# A minibinder at the arginine-rich face of an acetyltransferase

Let's begin with one arginine. It sits near the end of a helix in our target, an acetyltransferase from Microbacteriaceae, and side chains from two helices of an 83-residue minibinder gather around it.

Here is the target: MTNAIQSLGTPSPSDLTVIVELLRLLDYEVDEERVAARLSRMTAAAGHETWVVRDDAGDIAGLAGGHLMWGLADDEPIAQLIILVVREGRQAGGIGSDLIRHYEAWAREHGATRFLATSAAARDNVTRFYARRGYHASGIRYSKLG

And here is the starting binder: STPIERRIAAIEDELFDIQDEADALELKLEKAGLMNAEAMKYINEFDKRVAEYYAEPDLYKKVPLFEKVKGAFAAFRNYVGSL

Predicted complex (target, then binder):
């Protein structure tokens, strides 16, 4: 029924393989070495947390990450869901919903009153997923390669 | 917490399950190639009621808005079940 949420911890080689697959579902060009380095940096940084749902075989079925930051607009931290992805073929099991609920609980536990989510692509089903959970479009994301 | 705050917390636990089920119903329609205009009528009505619920700042007014969410969800679920 409810999926068990765990902190990712130190990813195994098999974890990295699955995480690369998940990032490629989001059209990122990544490899295991780059992902491992990024996860190591995130683990060393304050205010980051990475969560997974694992299937019965212990393989990652879904992945989410949260970040706390302080902006000029609020006294409390702002929580940002920096990634949410569910393995192809597992999307009907409520994993995405369980992960975002866990992210929000974590954010509240740390005093956040504003929950942000970022999507790489604005598709109708992604928009509906977030809107059903009380999110609304609140700005434009500008990016530039440095 | 106040009695109304506990009521809202209980509502939102129930809404969590409704959100999951609505996502699953939509995915079922998508996989079946049935995301047509008729299906979108039910999806849009459900999403409208959910948006009204979240937009309401008065906790006492959220209670009857949640009843409308449940009604729209029941209609959506019944539609999908009829296919």
């Amino acid at each position: 029924m409810t999926n068990a949420i765990q902190s990712l911890g130190t990813p195994s080689p098999s974890d990295l393989t699955v995480i690369v697959e998940l990032l490629r579902l989001l059209d990122y060009e990544v490899d295991e070495e780059r992902v491992a380095a990024r996860l190591s940096r995130m683990t060393a940084a304050a205010g980051h947390e990475t969560w997974v749902v694992r299937d019965d075989a212990g393989d990652i079925a879904g992945l989410a990450g949260g970040h706390l930051m302080w902006g000029l607009a609020d006294d409390e931290p702002i929580a940002q869901l920096i990634i949410l992805v569910v393995r192809e073929g597992r999307q009907a099991g409520g994993i995405g919903s369980d992960l975002i609920r866990h992210y929000e609980a974590w954010a509240r536990e740390h005093g956040a009153t504003r929950f942000l989510a970022t999507s790489a692509a604005a598709r109708d089903n992604v928009t509906r997923f977030y809107a059903r959970r009380g999110y609304h479009a609140s700005g434009i994301r500008y990016s530039k390669l440095g | 917490s106040t009695p109304i705050e506990r009521r809202i917390a209980a509502i939102e636990d129930e809404l969590f399950d409704i959100q999951d089920e609505a996502d699953a119903l939509e995915l079922k329609l998508e996989k079946a190639g049935l995301m047509n205009a008729e299906a979108m009528k039910y999806i849009n009505e459900f999403d409208k009621r959910v948006a009204e619920y979240y937009a309401e700042p008065d906790l006492y007014k959220k209670v009857p808005l949640f009843e409308k969410v449940k009604g729209a969800f029941a209609a959506f679920r019944n539609y999908v079940g009829s296919l």

That residue is the target's Arg132, and it shares the site with Arg101, Arg128 and Arg133. All the structures we'll discuss are computed, as is the direction of each change in binding, and none is confirmed by measurement. Each variant is built on the best design so far, which I'll call the template, and is compared with it.

## Beside the target's Ser97

We start on binder helix 1 with Asp20Asn, and my guess from the prediction is that it strengthens binding. The aspartate hydrogen-bonds to the target's Ser97 and forms a salt bridge with Arg133, but it also lies close to the target's negative Asp98. Asparagine, similar in shape but neutral, hydrogen-bonds to Ser97 and Arg133. Relief from the repulsion apparently outweighs the lost salt bridge. This variant becomes the template.

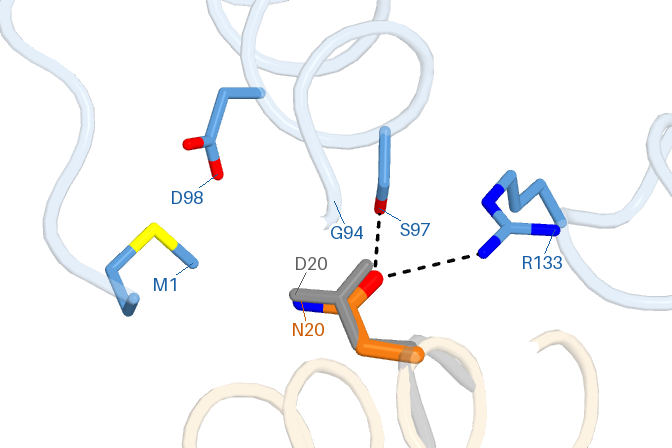
Asp20Asn, with the old side chain gray, the new one orange, and target residues including Ser97, Asp98 and Arg133 blue. In every panel, a dashed line is a polar contact in that particular model; a bond that most other predictions lack is treated as absent in the text.

## Where helix 2 meets the target's Arg132

Phe46His improves predicted binding. The phenylalanine rests against the target's Arg132, whereas the smaller histidine only grazes it. Meanwhile the binder's Ala22 settles against Arg132 and its Tyr54 gains a hydrogen bond to that residue's backbone, while its Gln19 loses such a bond and its contact with the target's Arg133. The benefit may come from this rearrangement, since the histidine's own contact explains little. We carry His46 forward.

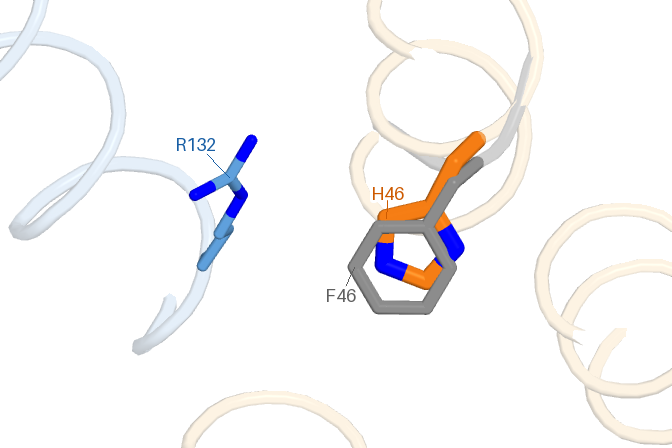
Phe46His beside the target's Arg132.

A turn along the helix, Val50Gln makes the binder bind far worse in the prediction. Valine lies against the target's Arg132, and glutamine is longer and more polar. The variant cannot be placed reliably on the target, so I have no new contacts with which to explain the drop. We keep valine.

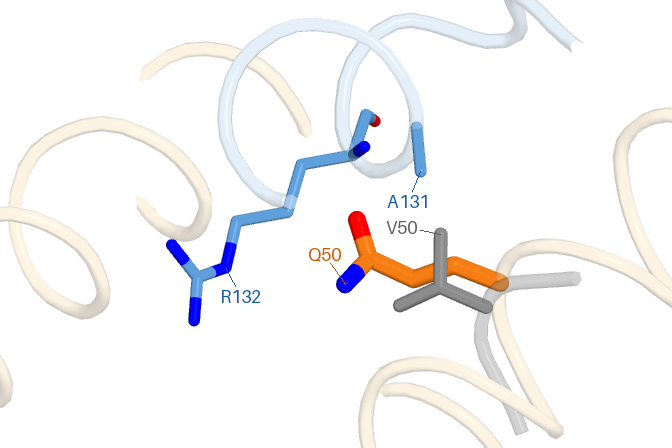
Val50Gln with the target's Ala131 and Arg132.

## Along the face of helix 1

The Phe16Ile variant's computed affinity probably sinks below the template's. Phenylalanine spans the target's Ser97 and Arg101, while isoleucine reaches only Arg101, and the binder's Asp13 loses its salt bridge to that arginine. The binder's Gln19 also recovers its earlier contacts as Tyr54 loses its hydrogen bond. I infer that a broad ring covers this patch better than a short, branched chain. Phenylalanine stays.

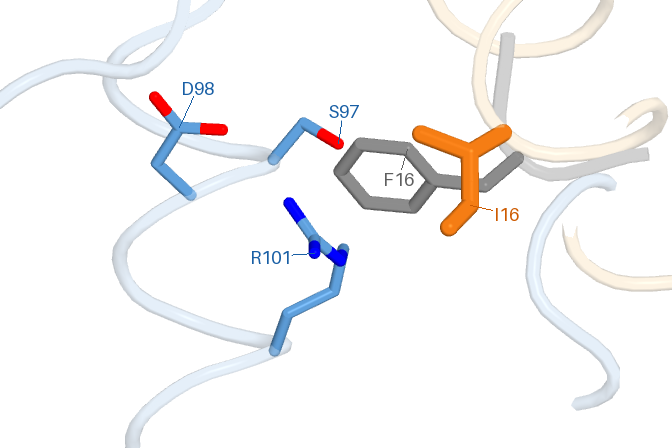
Phe16Ile with the target's Ser97, Asp98 and Arg101.

On this prediction, Gln19Ala would make binding stronger. In the template, glutamine touches only the target's Arg132. Alanine fits against Arg133 as well, although the binder's Tyr54 gives up its hydrogen bond to the Arg132 backbone. A methyl group may simply let the helix sit more snugly against these arginines. Ala19 joins Asn20 and His46 in the template.

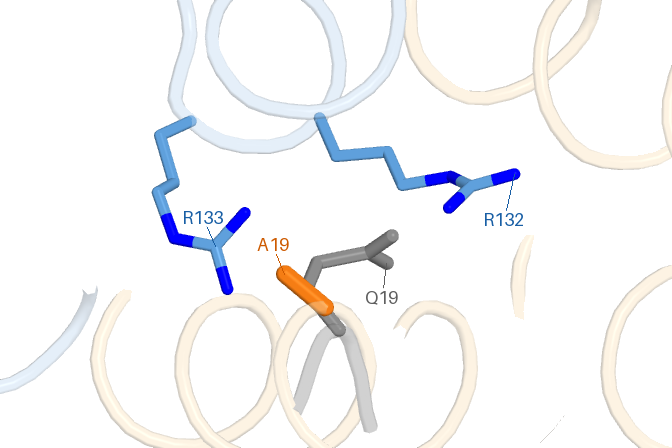
Gln19Ala with the target's Arg132 and Arg133.

So, Glu26Gly versus the template: the variant is predicted to bind more weakly. Glutamate lies along the target's Arg128 and forms salt bridges with Arg128 and Arg132. Glycine makes no lasting contact, and the binder's Asp47 stops packing against Arg132. Losing the side chain is the likely cost, perhaps compounded by glycine's tendency to loosen a helix. We leave this swap behind.

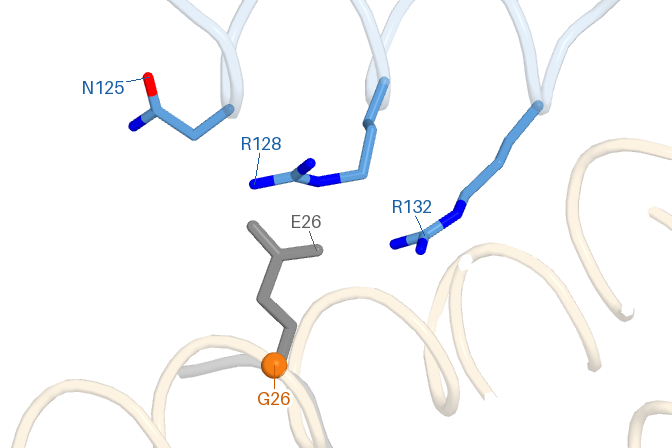
Glu26Gly with the target's Asn125, Arg128 and Arg132.

My reading of the prediction is that Asp23Phe weakens binding greatly. Aspartate pairs its charge with the target's Arg132 and Arg133, while the ring leans on the target's Gln91 and Ala92 instead. The effect spreads along the binder, with Phe16, Ala19 and Ala22 losing contact with the target's Ser97, Arg133 and Arg132, respectively. That suggests the aspartate helps seat this whole stretch of helix, and we retain it.

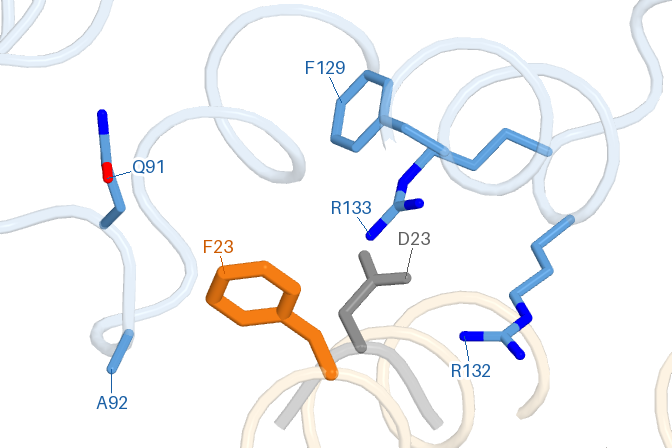
Asp23Phe among the target's Gln91, Ala92, Phe129, Arg132 and Arg133.

Glu26Met has essentially no effect on modelled binding. The glutamate's salt bridges disappear, but methionine lies against the target's Asn125 and Arg128. That arginine also finds new partners in the binder: packing from Ile43, a hydrogen bond from Asn44 and a salt bridge from Asp47. Taken with the glycine result, this suggests the charge is dispensable when other contacts replace it. The template keeps Glu26.

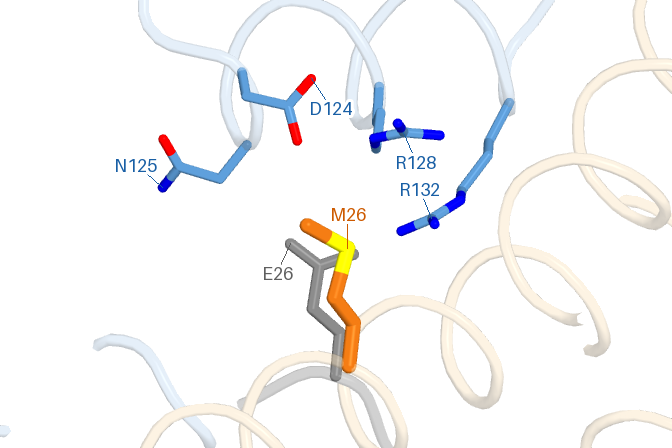
Glu26Met with the target's Asp124, Asn125, Arg128 and Arg132.

With Leu27Glu, the binder is expected to hold the target about as well as before. Leucine touches Ala92, in a target loop, and glutamate does the same. This contact seems indifferent to the choice between a greasy side chain and an acidic one. We stay with leucine.

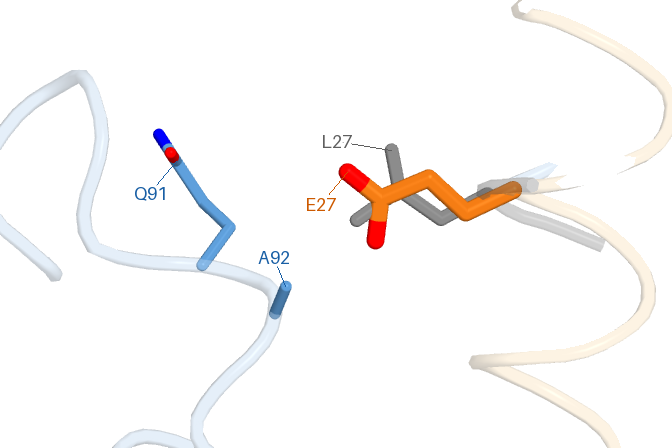
Leu27Glu beside the target's Gln91 and Ala92.

## The middle of helix 2

The Asp47Pro variant's predicted affinity probably falls far below the template's. Aspartate both packs against the target's Arg132 and forms a salt bridge with it. The variant has no trustworthy bound arrangement, so I can only reason from chemistry: proline removes the charge and lacks the backbone NH that a helix uses for hydrogen bonding. Either could matter, and Asp47 remains.

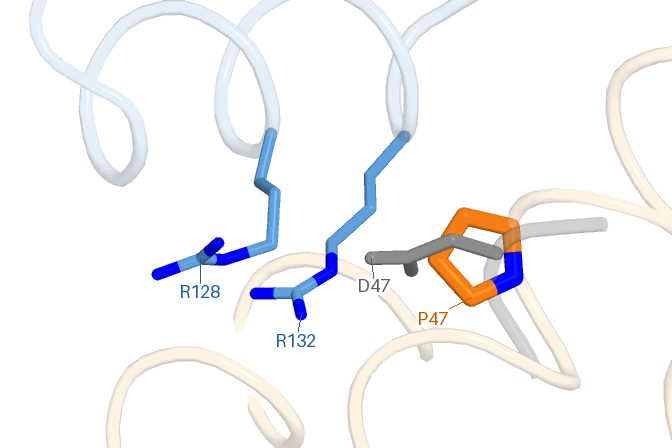
Asp47Pro, overlaid on the template's pose, with the target's Arg128 and Arg132.

Val50Gln, this time on the template carrying Ala19, would make binding weaker according to the prediction. Here glutamine touches the target's Arg132 as valine does, but the binder's Asp47 loses its packing against that arginine. Perhaps the longer, polar chain disturbs a fit that compact valine allows. The direction is the same in both backgrounds, and valine stays.

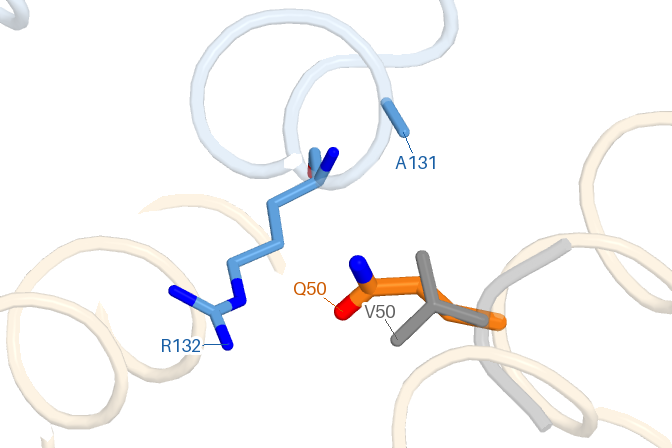
Val50Gln in the Ala19 template, with the target's Ala131 and Arg132.

## Helix 1 and the target's positive charges

So, Asp13Lys against the template: their computed binding is about the same. Aspartate forms a salt bridge with the target's Arg101, and lysine finds no steady partner. Why would reversing a charge cost so little? Possibly this pair, at one end of the interface, is exposed enough to water that it contributes little. The template is unchanged.

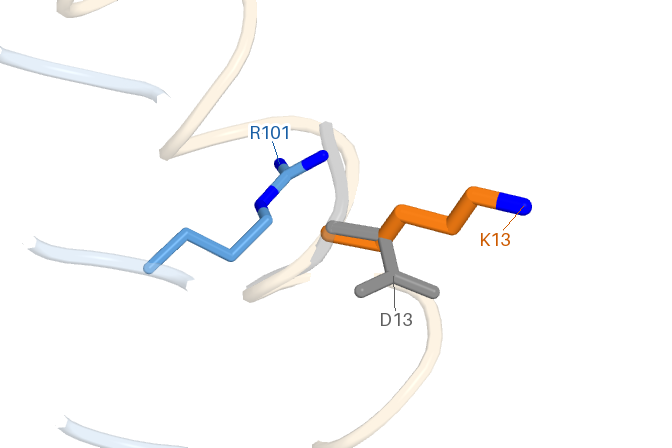
Asp13Lys with the target's Arg101.

For Ala19Glu, my guess from the model is much weaker binding. Alanine nestles against the target's Arg132 and Arg133. Glutamate keeps the Arg132 contact and even adds a salt bridge there, but loses Arg133. Since glutamine also does worse than alanine here, small size seems to count for more than complementary charge. We keep alanine.

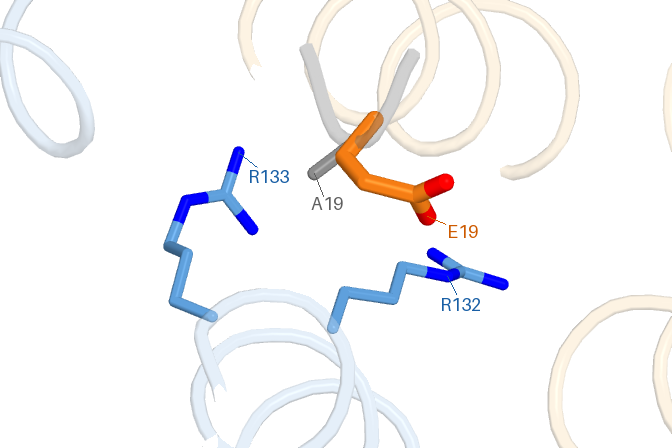
Ala19Glu with the target's Arg132 and Arg133.

Asp23Glu weakens predicted binding. Where aspartate bridges the target's Arg132 and Arg133, glutamate pairs only with Arg133. The binder's Phe16, Ala19 and Ala22 also lose the same contacts as they do with phenylalanine at this position. The charge is unchanged, so the extra methylene group probably spoils the geometry. Aspartate stays.

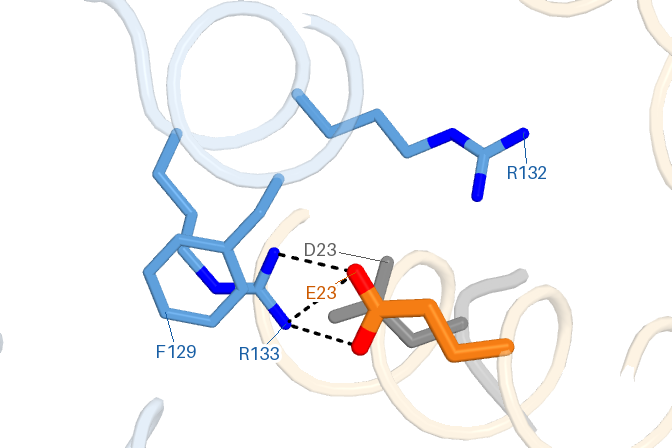
Asp23Glu with the target's Phe129, Arg132 and Arg133.

## Around the target's Arg133

On helix 2, Tyr54Lys makes the binder bind far worse in the model. Lysine touches the target's Arg133 and Gly134, just as tyrosine does. However, the binder's Ala19 comes away from Arg132 and Arg133, and its Val50 from Arg132. A flexible, positive side chain beside these arginines may unsettle the surrounding fit. We hold on to tyrosine.

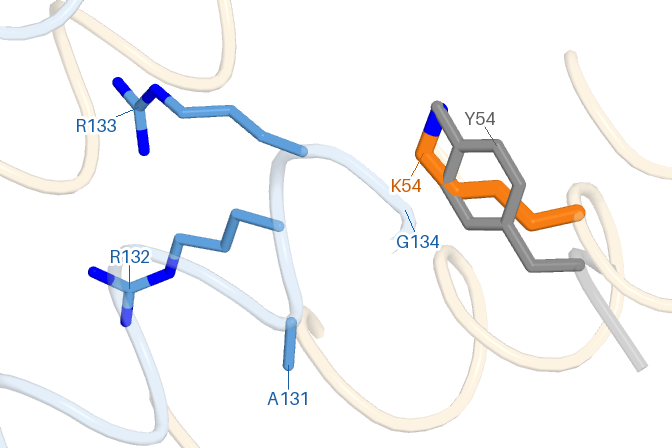
Tyr54Lys with the target's Ala131, Arg132, Arg133 and Gly134.

The Tyr54His variant's computed affinity probably stays level with the template's. Histidine keeps tyrosine's packing against the target's Gly134 and hydrogen-bonds to the backbone of Arg132 and Gly134, while both this position and the binder's Ala19 lose contact with Arg133. The gains and losses appear to balance, and the contrast with lysine suggests that a flat, largely neutral ring suits this spot. Tyr54 remains in the template.

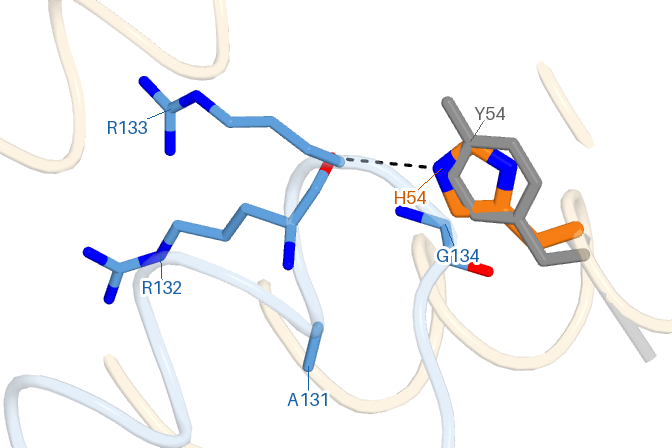
Tyr54His with the target's Ala131, Arg132, Arg133 and Gly134.

Back on helix 1, the prediction is that Asp23Leu would make binding far weaker. Leucine trades the salt bridges to the target's Arg132 and Arg133 for contact with its Gln91, and the binder's Ala19 and Ala22 lose Arg133 and Arg132, respectively. Elsewhere, the binder's Asp17 replaces Asp13 as partner to the target's Arg101, and Asp47 gains a salt bridge to the target's Arg128, evidently without making up the loss. Leucine branches much as aspartate does, which points to the missing charge as the problem. We set this swap aside.

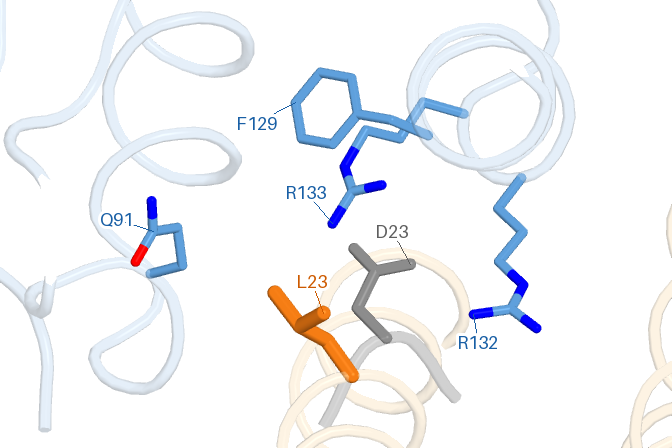
Asp23Leu with the target's Gln91, Phe129, Arg132 and Arg133.

## The interface as a whole

The best design overall is Gln19Ala/Asp20Asn/Phe46His. It is predicted to bind far better than the starting binder, and its interface is modelled with confidence.

Here is its sequence: STPIERRIAAIEDELFDIANEADALELKLEKAGLMNAEAMKYINEHDKRVAEYYAEPDLYKKVPLFEKVKGAFAAFRNYVGSL

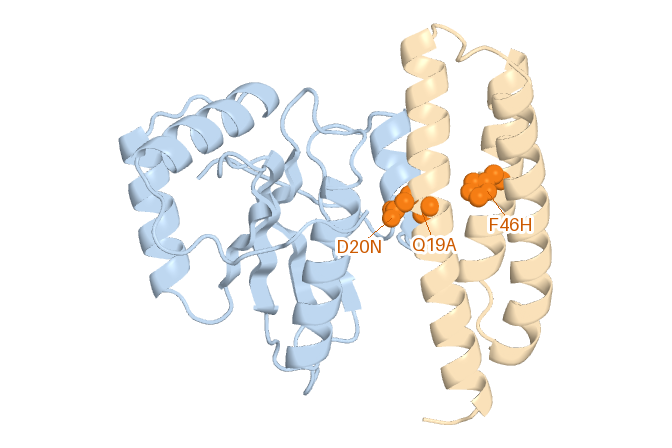
The final complex, with the target pale blue, the binder pale orange and the side chains changed by Gln19Ala/Asp20Asn/Phe46His as orange spheres.

So what does this target want from a binder? The predictions favor a close fit around its Arg132 and Arg133. The clearest preference is at binder position 23, where aspartate reaches both arginines and outperforms a longer acid or a hydrophobic group. Nearby, they favor a tiny side chain at 19 and a neutral hydrogen-bonding one at 20, next to the target's Asp98. Phenylalanine at 16 covers the target's Ser97 and Arg101, and position 26 does best with a side chain long enough to lie along Arg128, whether glutamate or methionine.

On binder helix 2, the predictions favor histidine over phenylalanine at 46, aspartate over proline at 47, compact valine at 50, and a tyrosine or histidine ring at 54. Positions 13 and 27, at the ends of the helix 1 contact, tolerate the swaps we've seen.

What they disfavor is glycine or proline at the helical contacts tested, lysine at 54, and long polar side chains at 19 and 50. Even on a surface this rich in arginine, an acid appears to help only where its length and its neighbors suit it.